A tryptophan on a helix marks one end of the binding site on this target, an Imm33 domain-containing immunity protein from Pseudomonadota. From there the site runs past a phenylalanine, across largely hydrophobic strands and into polar loops.

The target sequence, which may be one domain of the protein: MWPFKKKKEPWEEKFAALGPMVLASDQVMGPNRLPVGFAYRVKPNNPYDTGWIFQSGKESQSVLDDNPPKICPLNSFLKMDPTLSEITDKPVGSAWERDSGDAPWKEVFGFKQRR

The starting binder, a 126-residue nanobody: AVQLQASGGGFVQPGGSLRLSCAASGFTVDAYIMGWFRQAPGKEREFVSAIIVSVGATYYADSVKGRFTISRDNSKNTVYLQMNSLRAEDTATYYCARIDFSKNPELGDPDDYDVWGQGTQVTVSS

Modelled complex:
């Protein structure tokens, strides 16, 4: 006999339909956002977590420490900036930077994750 | 200390309205998924509503959709539940809670919430 699976509620389906999530700094979010200029990938905590942390690359460490990154759908970022798709499938432990939203991505080696 | 303070409950006639508040201290709501649950006597705690605060995406149980509205005011570090067209079956203790993204975010599972406010009573009776 098949295991009985609990029926998903419509609001759970709506939440799941947002797709995977990133953690984003204040500077890359909102109507006056800067382009993502630095991104790194840590081990995901759950099936919705991509492990990506998106930053402008212009934040001081004290600003980052005092302002925890926010949960945001990856697809919201990809809609606004398709160039992020160039790095989203890169492995856990990698880090990437670019000089501007129009510049190519460069891998950063030796980046020491601070969290 | 990380705390949530739920308030705004009361006694109201059917068809009436109430606004619940959930004020946070020790963390900013803007970084989290925040939710409301309710529990009537003899029943399990059930999901009412949730919000991804950073982007304002909202979710509602079918029983409250169209009548309740979750919102936030980041300047007050507070989440709200506006309850309109109240019915007798909305009578319950209402709890606000914070989900931790390090958990599997099943919005309807109370075990995925790591900080809880004390309840505020809502009673809908003629």
């Amino acid at each position: 006999m098949w295991p009985f699976k609990k029926k998903k509620e419509p609001w759970e389906e709506k939440f799941a339909a947002l797709g995977p999530m990133v953690l984003a700094s204040d500077q890359v979010m909102g109507p006056n956002r800067l382009p993502v200029g630095f991104a790194y990938r840590v081990k995901p905590n759950n099936p919705y977590d991509t492990g990506w942390i998106f930053q402008s690359g212009k934040e001081s460490q004290s600003v980052l420490d005092d302002n925890p990154p926010k949960i945001c759908p990856l697809n919201s970022f990809l809609k606004m900036d398709p160039t992020l798709s160039e790095i989203t499938d890169k492995p856990v432990g990698s880090a990437w930077e670019r000089d501007s939203g129009d510049a190519p991505w460069k891998e950063v080696f030796g980046f020491k994750q601070r969290r | 200390a990380v705390q949530l303070q739920a308030s705004g409950g009361g006694f109201v006639q059917p068809g009436g309205s109430l606004r619940l508040s959930c004020a946070a201290s020790g963390f900013t709501v803007d970084a989290y998924i925040m939710g409301w649950f309710r529990q009537a006597p003899g029943k399990e705690r059930e999901f009412v509503s949730a919000i991804i605060v950073s982007v304002g995406a909202t979710y509602y149980a079918d029983s409250v959709k169209g009548r309740f509205t979750i919102s936030r005011d980041n300047s007050k570090n507070t989440v709200y539940l506006q309850m309109n067209s109240l019915r007798a079956e909305d009578t319950a203790t209402y709890y606000c809670a914070r989900i931790d993204f390090s958990k599997n975010p099943e919005l309807g599972d109370p075990d995925d919430y790591d900080v809880w406010g004390q309840g505020t009573q809502v009673t809908v009776s003629s």

All structures here were modeled, and every effect on binding is a prediction drawn from them rather than a measurement. Numbering runs sequentially along each chain and follows no antibody scheme.

At the start, the nanobody's CDR1 loop formed a salt bridge with target K70. CDR2 stretched from the target strand carrying I71 to the helix carrying K14 and F15, while CDR3 reached both the target loop around N46 and the tryptophan, W11.

Carrying D30I, the binder was predicted to interact with the target far more weakly than the starting design did. Binder D30 had rested against target K70 and paired with its positive charge. Isoleucine cannot form that salt bridge, a plausible reason why the variant had no reliable bound arrangement.

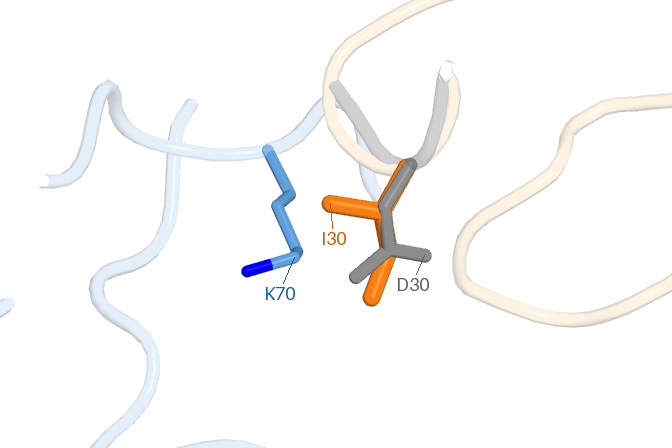
D30I is shown beside target K70, with the old side chain in gray, the new one in orange and the target in blue. In every panel, a dashed line is a polar contact in that particular model; some don't hold up in repeat predictions, and the text doesn't count them.

There was reason to expect that A31M+N104H made binding much weaker. Binder A31 had only grazed target P68 through I71, and binder N104 had brushed target N46 through Y48. With both enlarged, the binder could not be placed with confidence. Light contact may not mean spare room, though this design could not separate the two mutations.

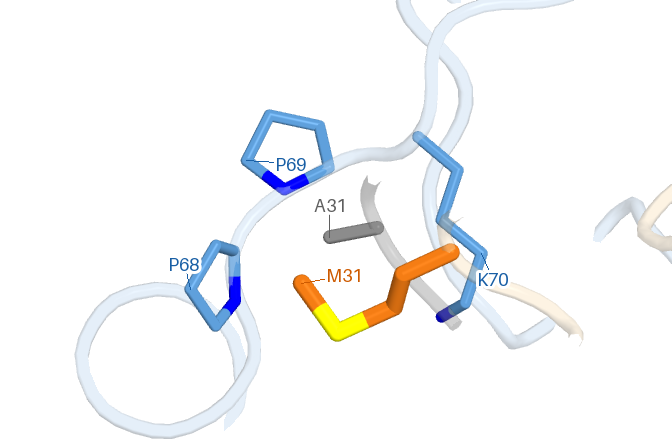
A31M is shown with target P68, P69 and K70.

The Y59W+G108P variant was predicted to be far better able to bind. Binder Y59 had lain against target K14 and F15, whereas the larger tryptophan met P10, W11 and K14. Binder P108 settled against target W11, which glycine had hardly reached. Both mutations thus put nonpolar rings beside the target's tryptophan, and both were carried forward in the best design so far.

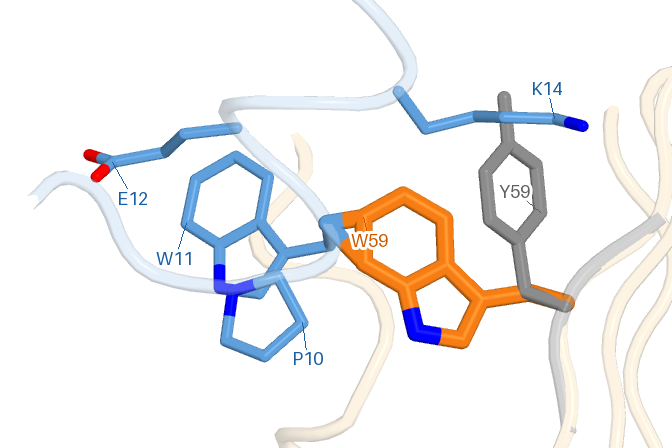
Y59W is shown with target P10, W11, E12 and K14.

With the reversion P108G, the binder formed a much weaker modeled interaction than the best design so far. Position 108 again scarcely met target W11, and the backbone hydrogen bond from binder T58 to target K14 disappeared. Because binder W59 stayed in place, this design isolated the proline's contribution, which probably came from covering target W11, stiffening CDR3, or both.

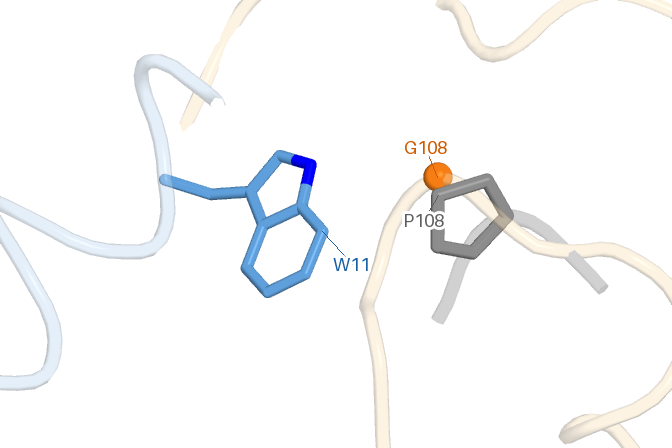
P108G is shown next to target W11.

E106D+L107F was expected to weaken binding. Before and after, binder residue 106 touched target W11, and residue 107 touched W11 and F15. The contacts therefore did not explain the cost of pairing a shorter acid with a bulkier hydrophobic side chain.

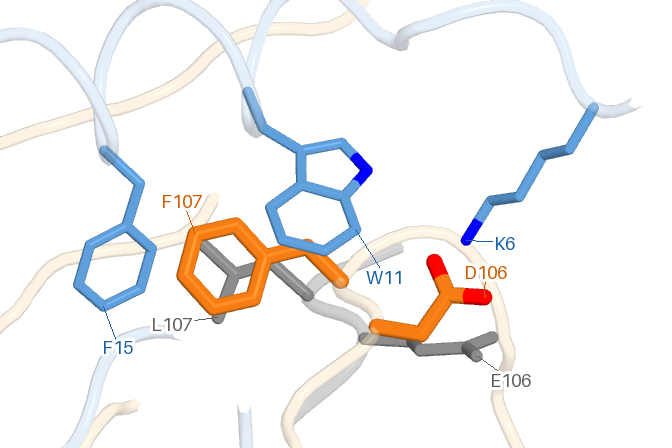
E106D and L107F are shown with target K6, W11 and F15.

A31Y was predicted to leave the binder much less able to bind. In the best design so far, binder A31 sat against target P68 and K70, and tyrosine kept those neighbors while adding N67. The extra contact brought no net benefit, perhaps because a large ring fitted awkwardly in a space suited to a methyl group.

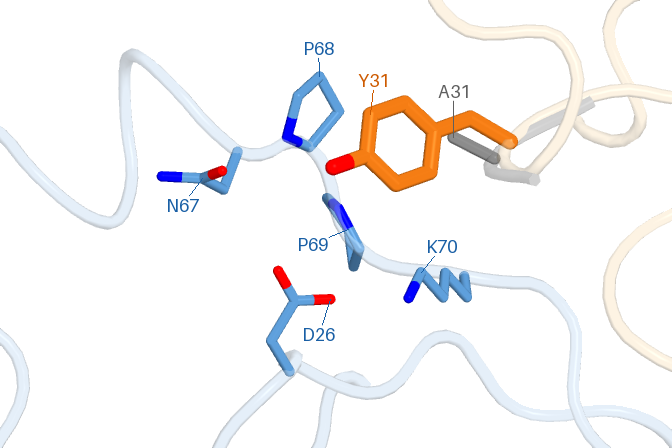
A31Y is shown with target D26, N67, P68, P69 and K70.

Carrying F101L, the binder had a far weaker computed interaction than the best design so far. Binder F101 had nestled among target F15, M21, Y48, D49 and I71, with a backbone hydrogen bond to N46. The leucine variant gave no trustworthy pose. Leucine is hydrophobic too, but it probably lacked the reach and flat face needed where the target's helix, strands and loop meet.

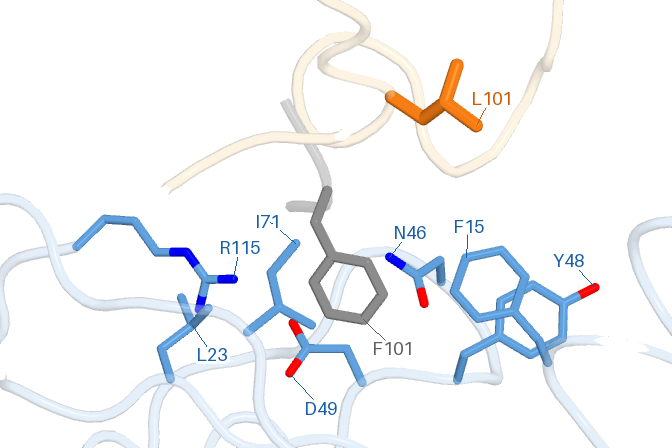
F101L is shown among target residues including F15, N46, Y48, D49 and I71.

There was reason to expect weaker binding from I52L+E106Y. Binder I52 had touched target F15 and I71, whereas leucine kept I71 but traded F15 for M21 and P73. Binder Y106 retained target W11, reached E12 and hydrogen-bonded to E9. Binder F101 also lost target F15, so disturbed central packing may have outweighed the gains, though neither mutation could be blamed alone.

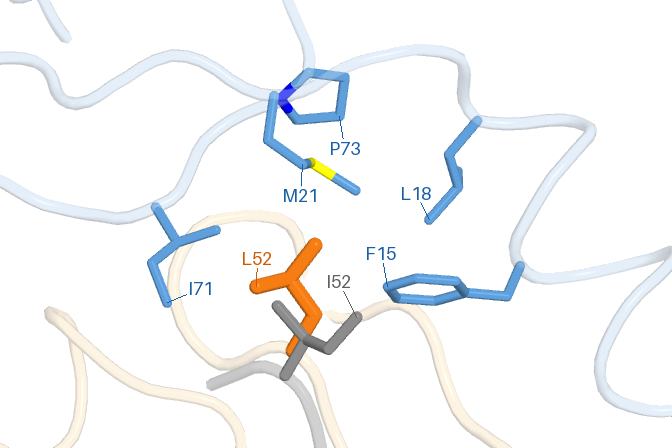
I52L is shown with target F15, L18, M21, I71 and P73.

The V29L+W59Y variant was modeled as less able to bind. Binder residue 29 made no lasting target contact in either form. At position 59, tyrosine kept target W11 and K14 but exchanged P10 for F15. The result fitted a preference for tryptophan's broader ring, although V29L could have acted indirectly by reshaping CDR1.

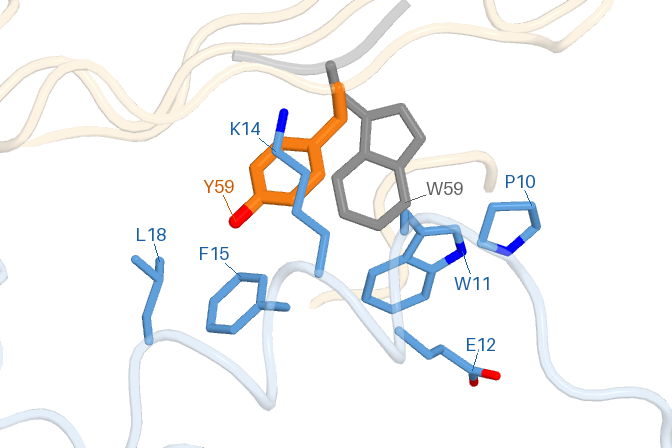
W59Y is shown with target P10, W11, E12, K14, F15 and L18.

With F101M+S102W, the predicted interaction was much weaker than that of the best design so far. Binder M101 only skimmed target L23, N45 and I71. Binder residue 102, whose backbone had bonded to target N45, took over part of the phenylalanine's role, lying against M21, D49 and I71 and bonding to N46. It did not reach target F15 or Y48, so the neighboring ring was apparently an incomplete substitute.

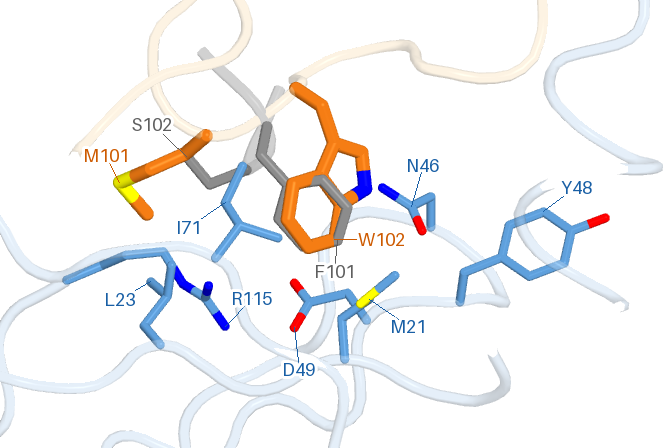
F101M and S102W are shown with target residues including M21, N46, Y48, D49 and I71.

A31M on its own was expected to make binding much weaker. Where binder A31 had fitted against target P68 and K70, methionine left no dependable model of the complex. Together with the tyrosine result, this suggested that position 31 had little room for a large side chain, whether flexible or rigid.

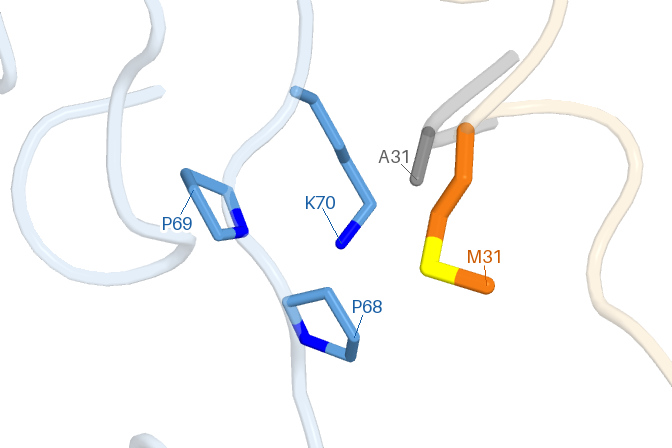
A31M is shown beside target P68, P69 and K70.

The P105M+L107Y variant was predicted to be about as able to bind as the best design so far, and it was not carried forward. Binder residue 105 moved from target N46 to F15 and Y48. Binder residue 107 gave up its packing against target W11 and F15 for contact with E9 and a backbone hydrogen bond to W11. Gains and losses may have canceled, with methionine covering target F15 as tyrosine left it.

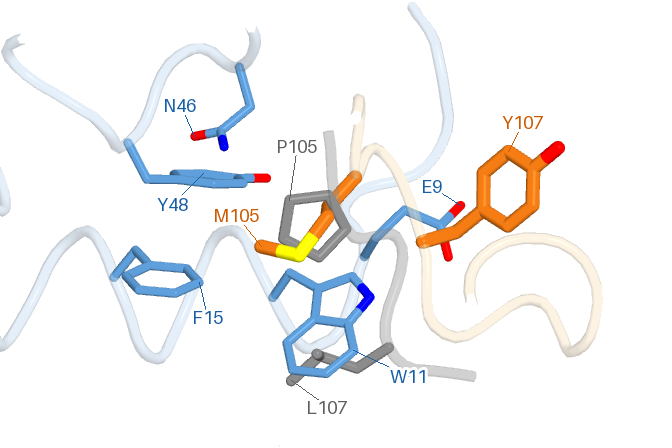
P105M and L107Y are shown with target E9, W11, F15, N46 and Y48.

Carrying F101Y, the binder formed a far weaker modeled interaction than the best design so far. Tyrosine kept the backbone hydrogen bond to target N46 and the contact with I71, but lost F15, M21, Y48 and D49. A hydroxyl takes up space and is costly to bury without a partner, which may have pushed the ring out of its seat.

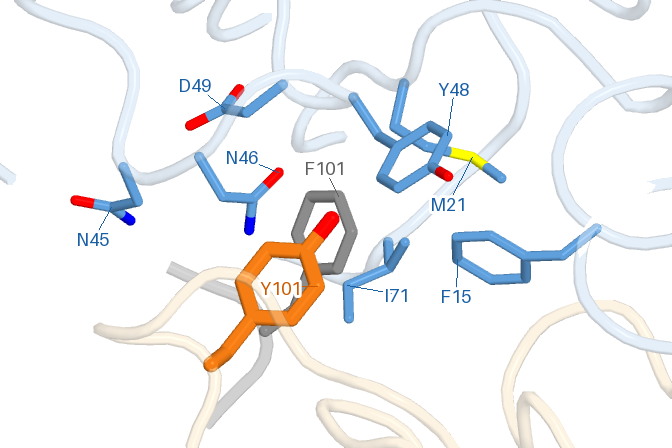
F101Y is shown with target F15, M21, N45, N46, Y48, D49 and I71.

There was reason to expect that P108V made binding weaker. Unlike proline, valine held no steady contact with target W11, and binder T58 again lost its hydrogen bond to target K14. The penalty was smaller than with glycine, consistent with a branched residue preserving some of proline's restraint on the backbone.

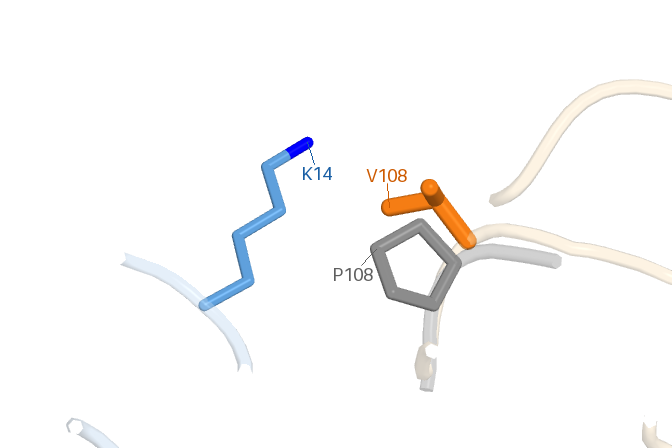
P108V is shown with target K14.

W59Y+S102N was predicted to leave the binder far less able to bind. The nanobody shifted on the target, and its residue 59 moved from target P10, W11 and K14 to F15 and L18. Binder N102 hydrogen-bonded to target N45, as the serine's backbone had, but the bond from binder T58 to target K14 was lost. Either mutation could have driven the shift.

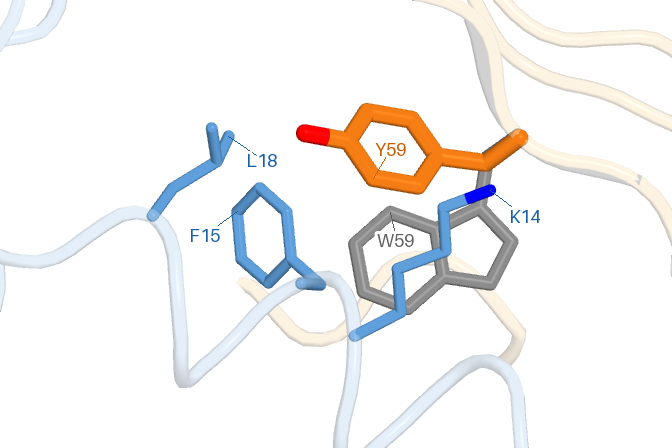
W59Y is shown with target K14, F15 and L18.

With I52Q, the computed interaction was much weaker than that of the best design so far. Binder I52 had lain against the nonpolar side chains of target F15 and I71, and no convincing pose emerged with glutamine. Its amide would probably have had to shed water there without gaining hydrogen bonds in return.

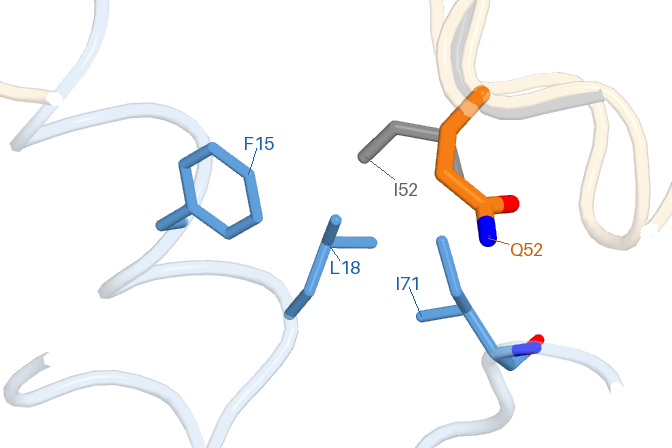
I52Q is shown with target F15, L18 and I71.

D112V was expected to make binding stronger. Neither side chain at binder position 112 had a steady contact with the target, so the effect was presumably indirect. Elsewhere, binder I33 and P105 gained target F15 and binder W59 gained target L18, while binder S102 lost its backbone bond to target N45. The mutation may have let the loops settle closer against the helix. It was carried forward in the new best design so far.

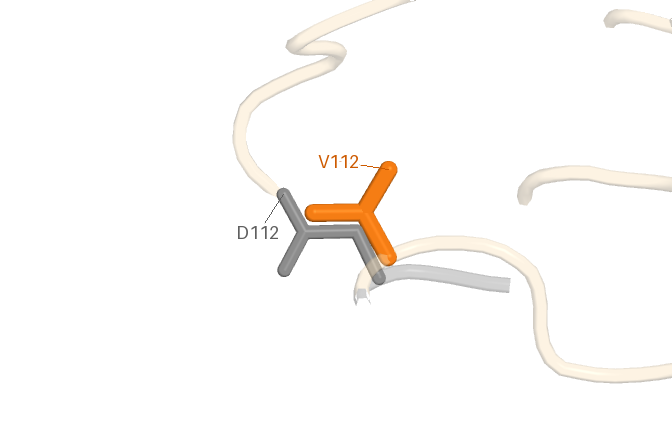
D112V is shown with no target residue near enough to be drawn.

The S54E+W59L variant was predicted to be much less able to bind. Binder S54 had hydrogen-bonded to the backbone of target I71, and glutamate lost that bond while touching M29, K70 and C72. Binder W59 had by now spanned target W11, K14, F15 and L18 and bonded to the W11 backbone, but leucine kept only the packing against W11. Either loss could have mattered.

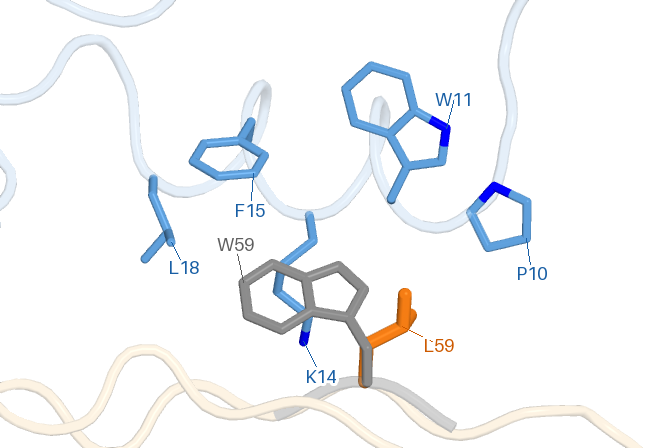
W59L is shown with target P10, W11, K14, F15 and L18.

The best design overall carried Y59W+G108P+D112V. It was predicted to bind far better than the starting nanobody, and its interface was modeled with confidence.

Its sequence: AVQLQASGGGFVQPGGSLRLSCAASGFTVDAYIMGWFRQAPGKEREFVSAIIVSVGATWYADSVKGRFTISRDNSKNTVYLQMNSLRAEDTATYYCARIDFSKNPELPDPDVYDVWGQGTQVTVSS

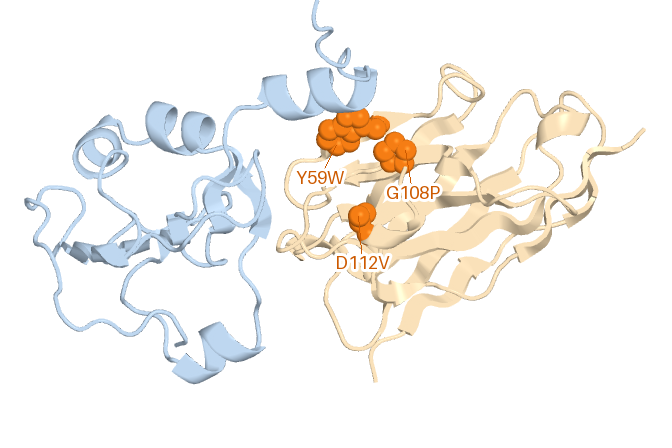
The whole final complex is shown with the target in pale blue, the binder in pale orange and the side chains that differ from the start as orange spheres.

Against this target, the predictions favored a binder that covered the helix face formed by W11, K14, F15 and L18 while fitting closely against the hydrophobic surface around M21 and I71. At the center, they favored phenylalanine at binder position 101, supported by a nonpolar isoleucine at 52. Along the helix they favored proline at binder position 108 and tryptophan at 59, although position 59 was only ever changed alongside another mutation. Valine was preferred to aspartate at binder position 112, away from direct contact.

Around that core, the favored design kept an acidic D30 opposite target K70, with a small alanine next to it at 31. It also kept hydrogen bonds from binder S54 to target I71, from binder T58 to target K14, and from the backbones of binder F101 and K103 to target N46, though these bonds were not tested in isolation. The predictions argued against replacing the binder's acid at 30 with a hydrophobic residue, adding bulk at 31, placing a polar group at 52, giving up the proline at 108, or making even a conservative change at 101.